# Side-chain changes in a minibinder against a RelE/StbE family toxin

The target is a type II toxin-antitoxin system mRNA interferase toxin of the RelE/StbE family, from Erwiniaceae.

Target sequence: MTLIWTEPARDDRRAIREYIALDNPVAAVELDEQLSARASQLIEQPESGRPGRVAGTRELVVHRHYVIIYEVVAATVYILRVLHTSRRWP

Starting minibinder sequence: LKRIKQSIRDSLQALAEIRNRVRRVLGDSEEGRRIVSKINKIINRLLDISIDVQDLEFMLKHELGIN

This is the structural model for those sequences.
Amino acid sequence: MTLIWTEPARDDRRAIREYIALDNPVAAVELDEQLSARASQLIEQPESGRPGRVAGTRELVVHRHYVIIYEVVAATVYILRVLHTSRRWP
Amino acid sequence: LKRIKQSIRDSLQALAEIRNRVRRVLGDSEEGRRIVSKINKIINRLLDISIDVQDLEFMLKHELGIN
Repeated sequence: MTLIWTEPARDDRRAIREYIALDNPVAAVELDEQLSARASQLIEQPESGRPGRVAGTRELVVHRHYVIIYEVVAATVYILRVLHTSRRWP
Repeated sequence: LKRIKQSIRDSLQALAEIRNRVRRVLGDSEEGRRIVSKINKIINRLLDISIDVQDLEFMLKHELGIN
């Protein structure tokens, strides 16, 4: 089982950490470490997220404010997006 | 990699403190905004390095069994 961060998800991570770093750069690192660690847990437990709004996707709540949107195809977990819980997706 | 990660956190904290001091001393002046912008660029570069260190840590752990 492998984990791939798609380009949109990597862009989401960058935008989130840059936004938080305007106020608190250490908090930005801490959140990003949580996102990475939670996504990596999907290698062992790919079904730990809830079924997503879009068929075929799943959602993993990382922090009270952030959700990882992912899908599992064959032996690969694809991280599709990282969104604030108040954001609409798609 | 633990020491590297801690050094990055310490550097980010120090830069945030310097940024706060610049804001207090120079406020919204043109020079204050210029200096804060430079500090923010440095912070963003360190954040990118932090991600690369996390990627390296993952590779070492899963390819070589190193912590």

All structures and outcomes here are computed, not measured in an assay.

## Design 1: N44H

Binder Asn44, on helix 2, rests against target Glu18. Would leaving N44H off the panel mean missing a better binder?

Prediction: No, binding is expected to decline. His44 still meets target Glu18, and binder Arg19 gains a hydrogen bond to the backbone of target Asp23, so the contacts do not explain the loss. The starting sequence remains the working design.

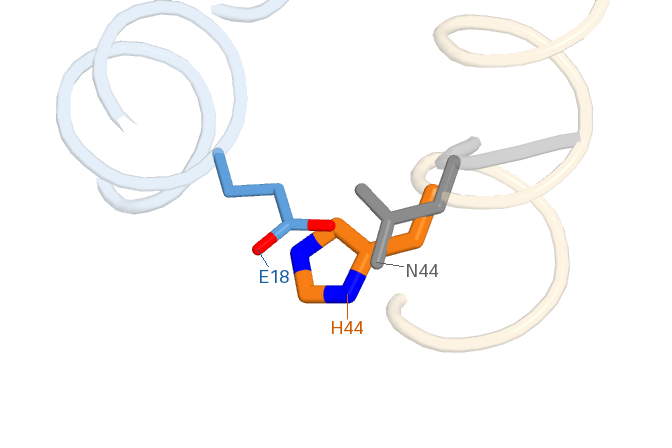
N44H beside target Glu18, with the old side chain gray, the new one orange and the target blue. Each close-up shows one of several predicted models, with close polar atoms joined by dashes; only those that persist from model to model count as bonds in the text.

## Design 2: I43Y

Binder Ile43, on helix 2, lies against target Pro25. Is binding gained or reduced with I43Y?

Prediction: Greatly reduced, and the binder cannot be placed reliably in the model. Tyrosine may be too bulky and polar for a spot where isoleucine meets the nonpolar proline ring. Ile43 stays.

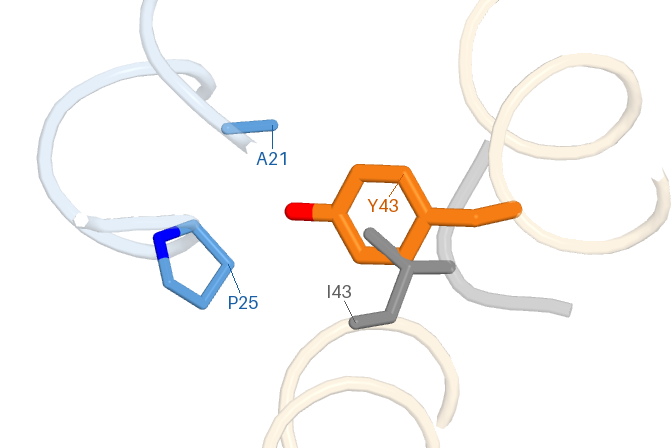
I43Y with target Ala21 and Pro25.

## Design 3: L12E

Binder Leu12 touches target Pro25 from helix 1. Should I worry about what L12E does to binding?

Prediction: Yes, modelled binding is far worse, with no dependable bound arrangement. A carboxylate probably pays heavily for giving up water beside a nonpolar surface. Leu12 stays.

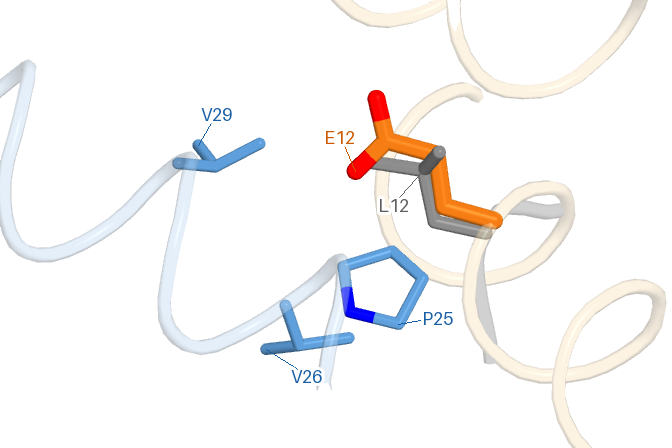
L12E laid onto the earlier design's pose, with target Pro25, Val26 and Val29.

## Design 4: I4P

Binder Ile4, near the start of helix 1, has no lasting contact with the target. Is I4P likely to hurt the interaction?

Prediction: No, it is expected to help. Pro4 makes no lasting contact either, but neighboring Lys5 gains a salt bridge to target Glu33. Proline is often tolerated in a helix's first turn, and here it may reposition the lysine. I4P joins the working design.

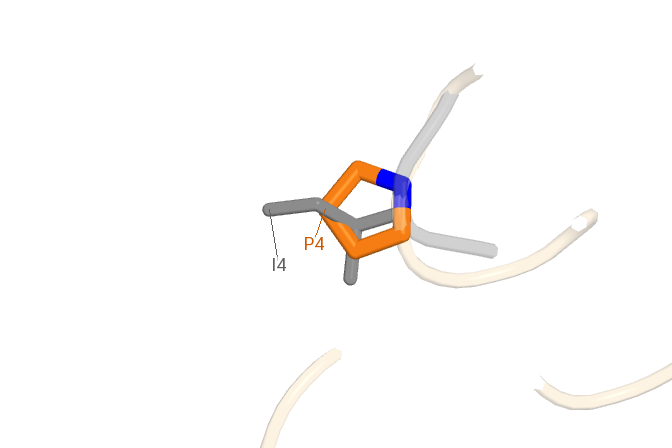
I4P, with no target residue near enough to draw.

## Design 5: L12I

L12I replaces the binder leucine that meets target Pro25 with its isomer. Would skipping it mean missing a better binder?

Prediction: No, computed binding falls sharply, and the complex becomes uncertain. Isoleucine is just as hydrophobic but branches closer to the backbone, which suggests that shape matters here too. The working design keeps Leu12.

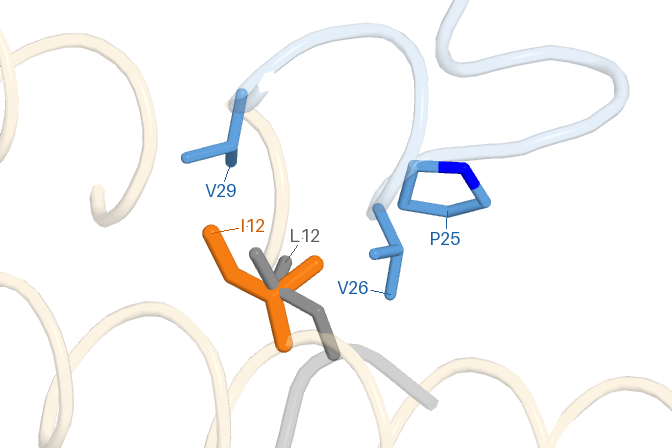
L12I with target Pro25, Val26 and Val29.

## Design 6: N40F

Binder Asn40, on helix 2, only grazes target Leu22. Does N40F strengthen or weaken binding?

Prediction: It weakens modelled binding greatly and leaves no trustworthy placement. The ring may crowd the edge of the interface, though the faint original contact explains little. Asn40 stays.

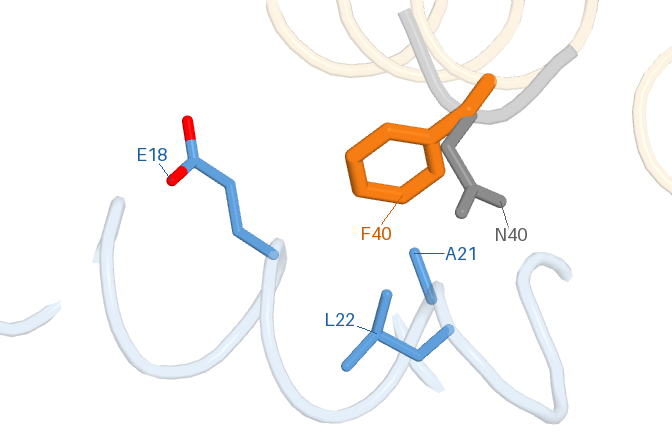
N40F with target Glu18, Ala21 and Leu22.

## Design 7: N44L and D48R

Binder Asn44 touches target Glu18. Binder Asp48 lies near that same acid but forms salt bridges with target Arg14 and Arg17. Should I be concerned about combining N44L and D48R?

Prediction: Yes, binding is predicted to be much worse. Leu44 still touches target Glu18, but Arg48 finds no steady partner. Binder Arg9 and Gln13 gain contact with target Val26, while binder Arg19 stops packing against target Leu22. A positive charge facing two arginines is the likely problem, although the pair does not isolate it. Neither change is kept.

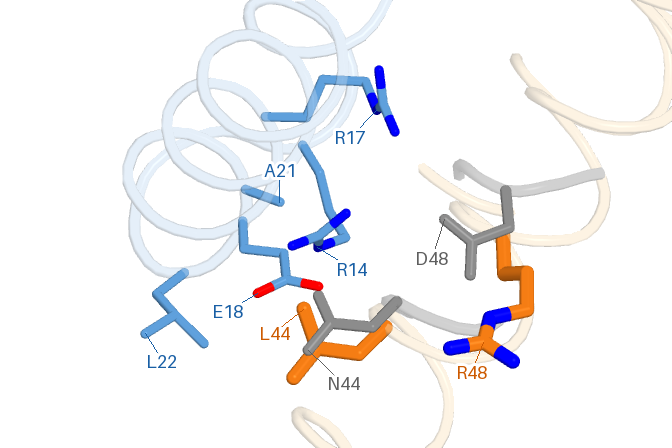
N44L and D48R with target Arg14, Arg17, Glu18, Ala21 and Leu22.

## Design 8: K5L and Q13Y

On helix 1, binder Lys5 lies along target Glu33 in a salt bridge, and binder Gln13 brushes target Val26. Could you tell me whether K5L with Q13Y is likely to hurt?

Prediction: Yes, a large loss is expected. Leu5 touches target Glu33 without pairing with its charge, and Tyr13 settles against target Val26. Binder Arg3 takes up a bridge to target Glu33, but binder Arg19 and Asn44 lose their packing against target Leu22 and Glu18, respectively. The binder may have shifted, through either change. Both are set aside.

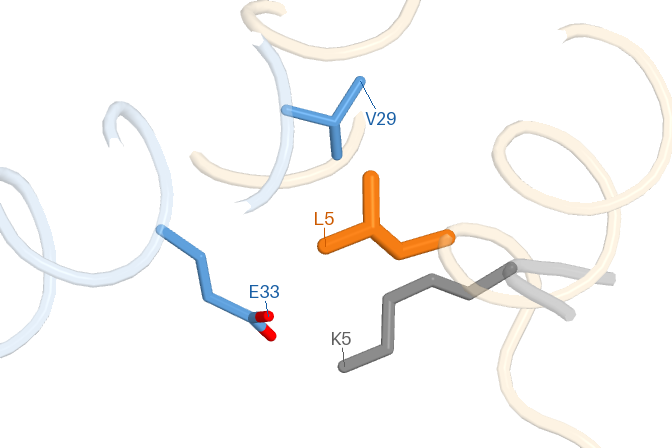
K5L with target Val29 and Glu33.

## Design 9: K5G and L12F

Binder Lys5 pairs with target Glu33, and binder Leu12 meets target Pro25. If I drop K5G with L12F from the panel, do I miss a better binder?

Prediction: No, expected binding declines steeply, and no reliable complex emerges. Glycine removes the charge and may loosen the helix, while phenylalanine may not fit the leucine's space. Either could be responsible, and neither is kept.

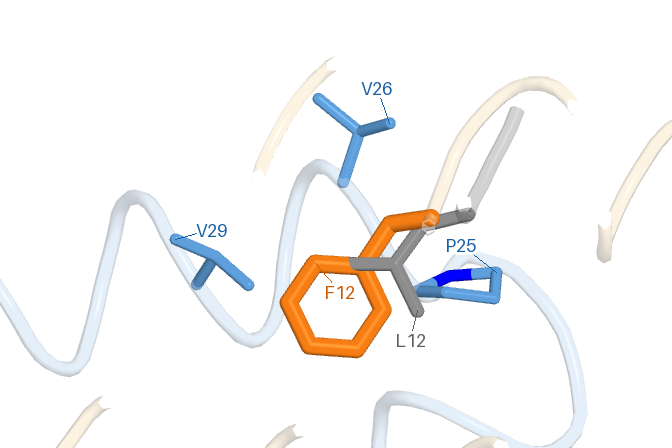
L12F with target Pro25, Val26 and Val29.

## Design 10: I43E

Binder Ile43 makes a nonpolar contact with target Pro25. Is binding gained or reduced with I43E?

Prediction: Reduced by a wide margin, with the modelled position left in doubt. Taken with the tyrosine result, this suggests that the site favors a moderately sized, nonpolar side chain. Ile43 stays.

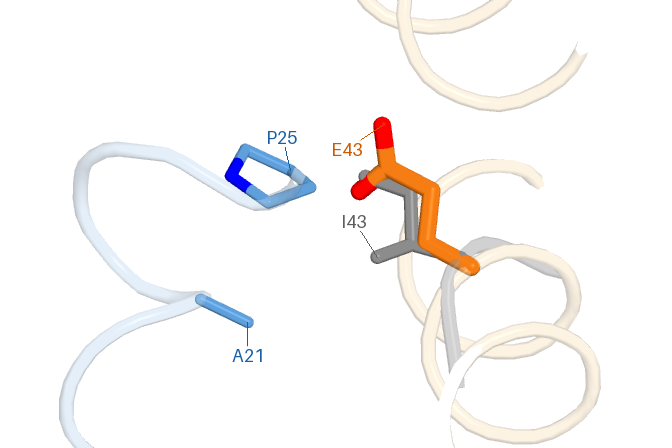
I43E with target Ala21 and Pro25.

## Design 11: R9H and F58D

In the working design, binder Arg9 on helix 1 forms a salt bridge with target Glu33, while binder Phe58 on helix 2 has no consistent contact. Should R9H with F58D worry me?

Prediction: Yes, binding is predicted to worsen. His9 touches target Val29 and makes no salt bridge, and Asp58 has no steady partner. The lost charge pair is a plausible cause, but F58D may contribute. Neither is carried forward.

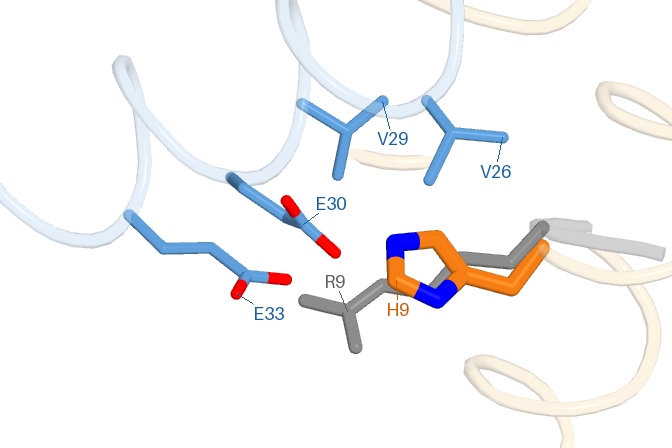
R9H with target Val26, Val29, Glu30 and Glu33.

## Design 12: A16I and Q54Y

Binder Ala16, on helix 1, touches target Pro25. Binder Gln54, on helix 2, lies against target Glu33 and hydrogen-bonds to target Ser36. Are A16I and Q54Y together likely to harm the interaction?

Prediction: Yes, the computed loss is large, and the bound arrangement is unclear. A branched isoleucine could crowd the proline, or a rigid tyrosine could spoil the fit near the serine. Their effects cannot be separated, and both are dropped.

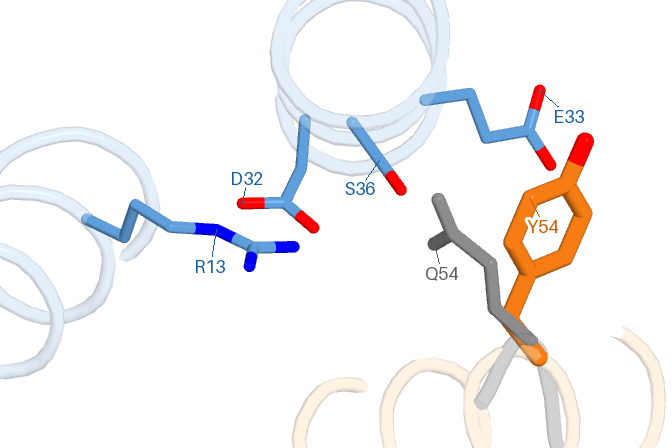
Q54Y laid onto the earlier design's pose, with target Arg13, Asp32, Glu33 and Ser36.

## Design 13: D48N

Binder Asp48 bridges to target Arg14 and Arg17, close to the like charge of target Glu18. Would passing over D48N cost me a better binder?

Prediction: No, modelled binding declines. Asn48 only skims target Arg14, and binder Arg19 loses its packing against target Leu22. Asparagine is similar in size but neutral, so the salt bridges appear to outweigh any repulsion from the nearby acid. Asp48 stays.

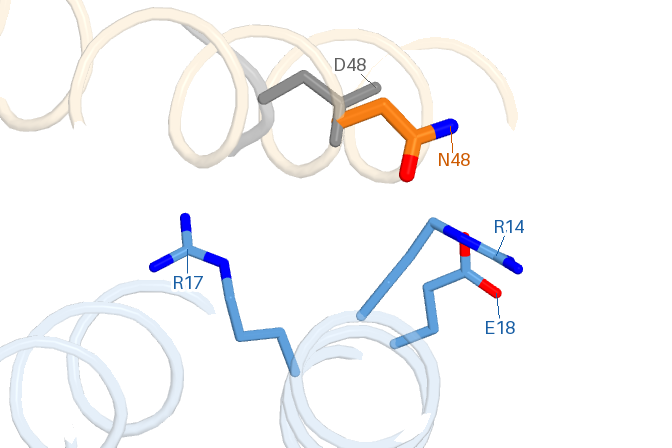
D48N with target Arg14, Arg17 and Glu18.

## Design 14: N44H and L47K

On helix 2, binder Asn44 and Leu47 lean on target Glu18 and Arg17, respectively. Does binding rise or fall with N44H and L47K?

Prediction: It is expected to fall a long way, and no credible placement is found. N44H was already unfavorable alone, and lysine probably adds repulsion from the target arginine. The working design takes neither.

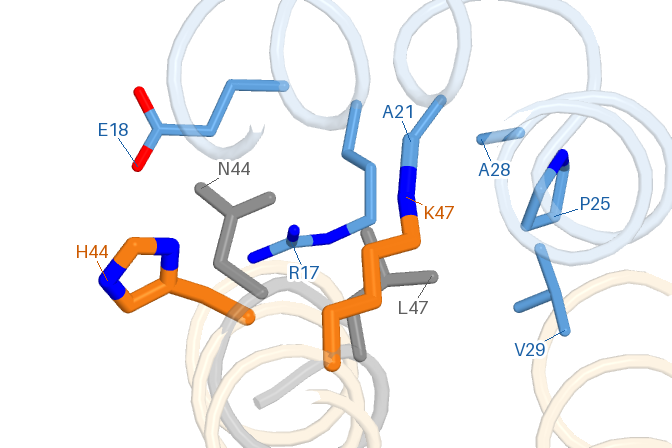
L47K and N44H with target Arg17, Glu18, Ala21, Pro25, Ala28 and Val29.

## Design 15: L47F

Binder Leu47 sits against target Arg17. Is there reason to worry about L47F?

Prediction: Yes, predicted binding is far weaker, and the complex is too uncertain to read contacts from. Phenylalanine preserves the nonpolar character, so its larger, flat ring is the likely difficulty. Leu47 stays.

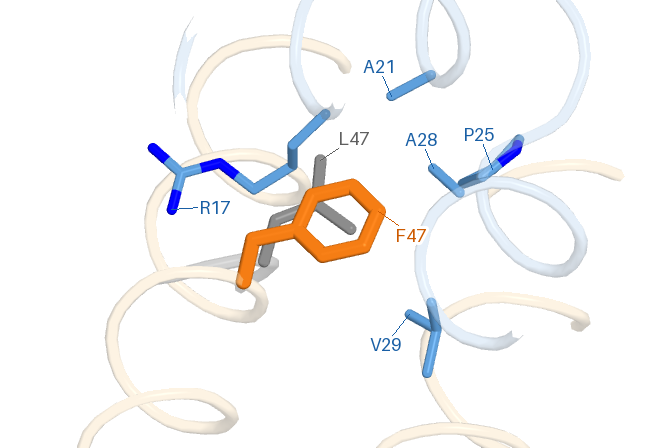
L47F with target Arg17, Ala21, Pro25, Ala28 and Val29.

## Design 16: A16D and I51E

Binder Ala16 touches target Pro25, and binder Ile51, on helix 2, lies against target Arg17 and Asp32. Could you tell me whether A16D with I51E is likely to hurt?

Prediction: No, it is expected to help greatly. Glu51 forms salt bridges with target Arg10, Arg13 and Arg17 and lies along the latter two. Asp16 still touches target Pro25. Binder Leu12 now reaches target Val29, and binder Leu47 reaches target Ala28 and Val29, although binder Lys5 loses its bridge to target Glu33.

Matching an acid to the arginine cluster probably drives the gain, but neither change is tested alone. Both join I4P in the working design.

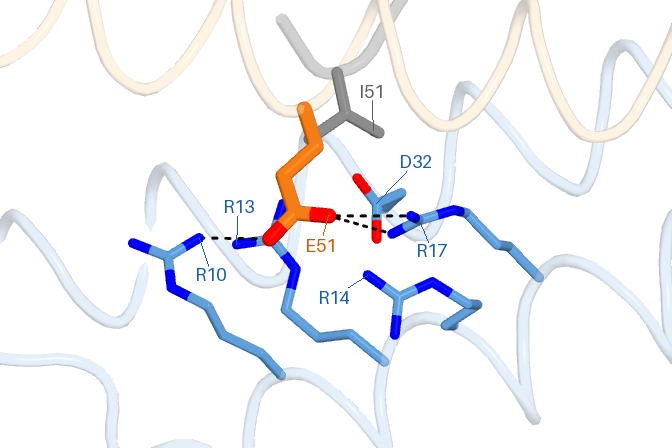
I51E with target Arg10, Arg13, Arg14, Arg17 and Asp32.

## Design 17: L47E

Binder Leu47 now nestles among target Arg17, Ala28 and Val29. Would omitting L47E mean missing a better binder?

Prediction: No, computed binding drops heavily, with no convincing bound structure. Despite the nearby arginine, glutamate would probably bury its charge against the alanine and valine. Leu47 stays.

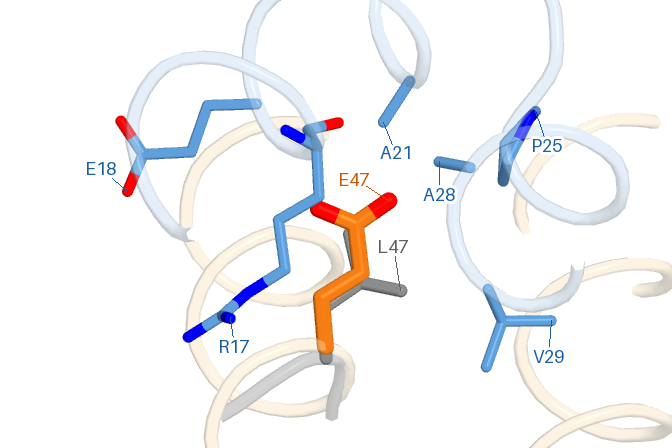
L47E laid onto the earlier design's pose, with target Arg17, Glu18, Ala21, Pro25, Ala28 and Val29.

## Design 18: N44F and Q54M

Binder Asn44 touches target Glu18. Binder Gln54 hydrogen-bonds to target Asp32 and Ser36 and rests against target Glu33 and Ser36. Is binding gained or reduced with N44F and Q54M?

Prediction: Neither, as modelled binding is about the same. Phe44 keeps the contact with target Glu18, and Met54 lies against target Asp32, Glu33 and Ser36 without the hydrogen bonds. Packing may make up for those bonds, or the two changes may offset each other. Neither is adopted.

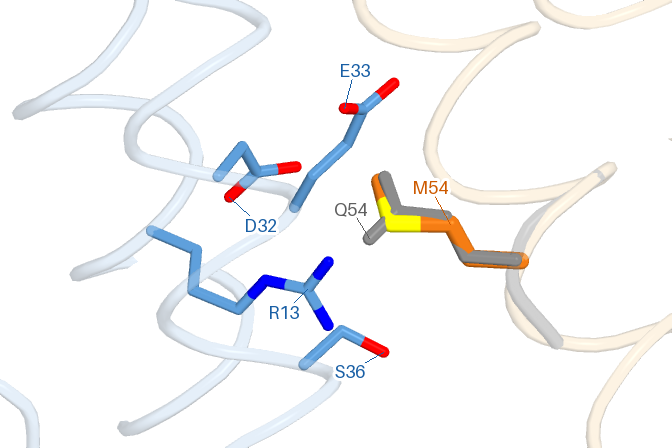
Q54M with target Arg13, Asp32, Glu33 and Ser36.

## The design with I4P, A16D and I51E

Design 16 is the best overall. It is predicted to bind far better than the starting minibinder, and its interface is modelled with confidence.

Final sequence: LKRPKQSIRDSLQALDEIRNRVRRVLGDSEEGRRIVSKINKIINRLLDISEDVQDLEFMLKHELGIN

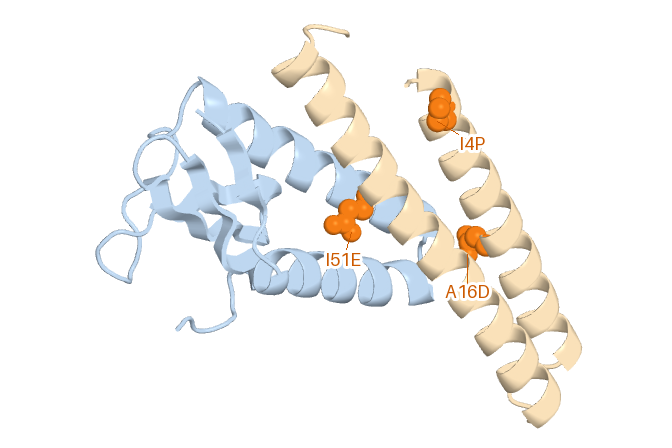
The whole final complex, with the target pale blue, the binder pale orange and the side chains from I4P, A16D and I51E as orange spheres.

## What this target wants from a binder

The predictions favor acids on helix 2 facing the target's arginines. Binder Asp48 pairs with target Arg14 and Arg17, binder Glu51 with target Arg10, Arg13 and Arg17, and binder Asp55 with target Arg10.

They also favor closely fitted aliphatic side chains over target Pro25, Ala28 and Val29, supplied by binder Leu12, Ile43 and Leu47. Every design that alters one of these has far weaker predicted binding, even with leucine swapped for its isomer.

Around this core, binder Arg9 pairs with target Glu30, and binder Arg19 and Arg23 hydrogen-bond to the backbone at target Leu22. Binder Phe58 covers target Leu3, Ser40 and Ile43. Binder positions 44 and 54 accept phenylalanine and methionine together, position 16 accepts aspartate alongside Glu51, and proline is favored at position 4 without steadily touching the target.

On the binder, the predictions argue against charged or aromatic residues at positions 12, 43 and 47, phenylalanine at 40, histidine at 44, and giving up the negative charge at 48.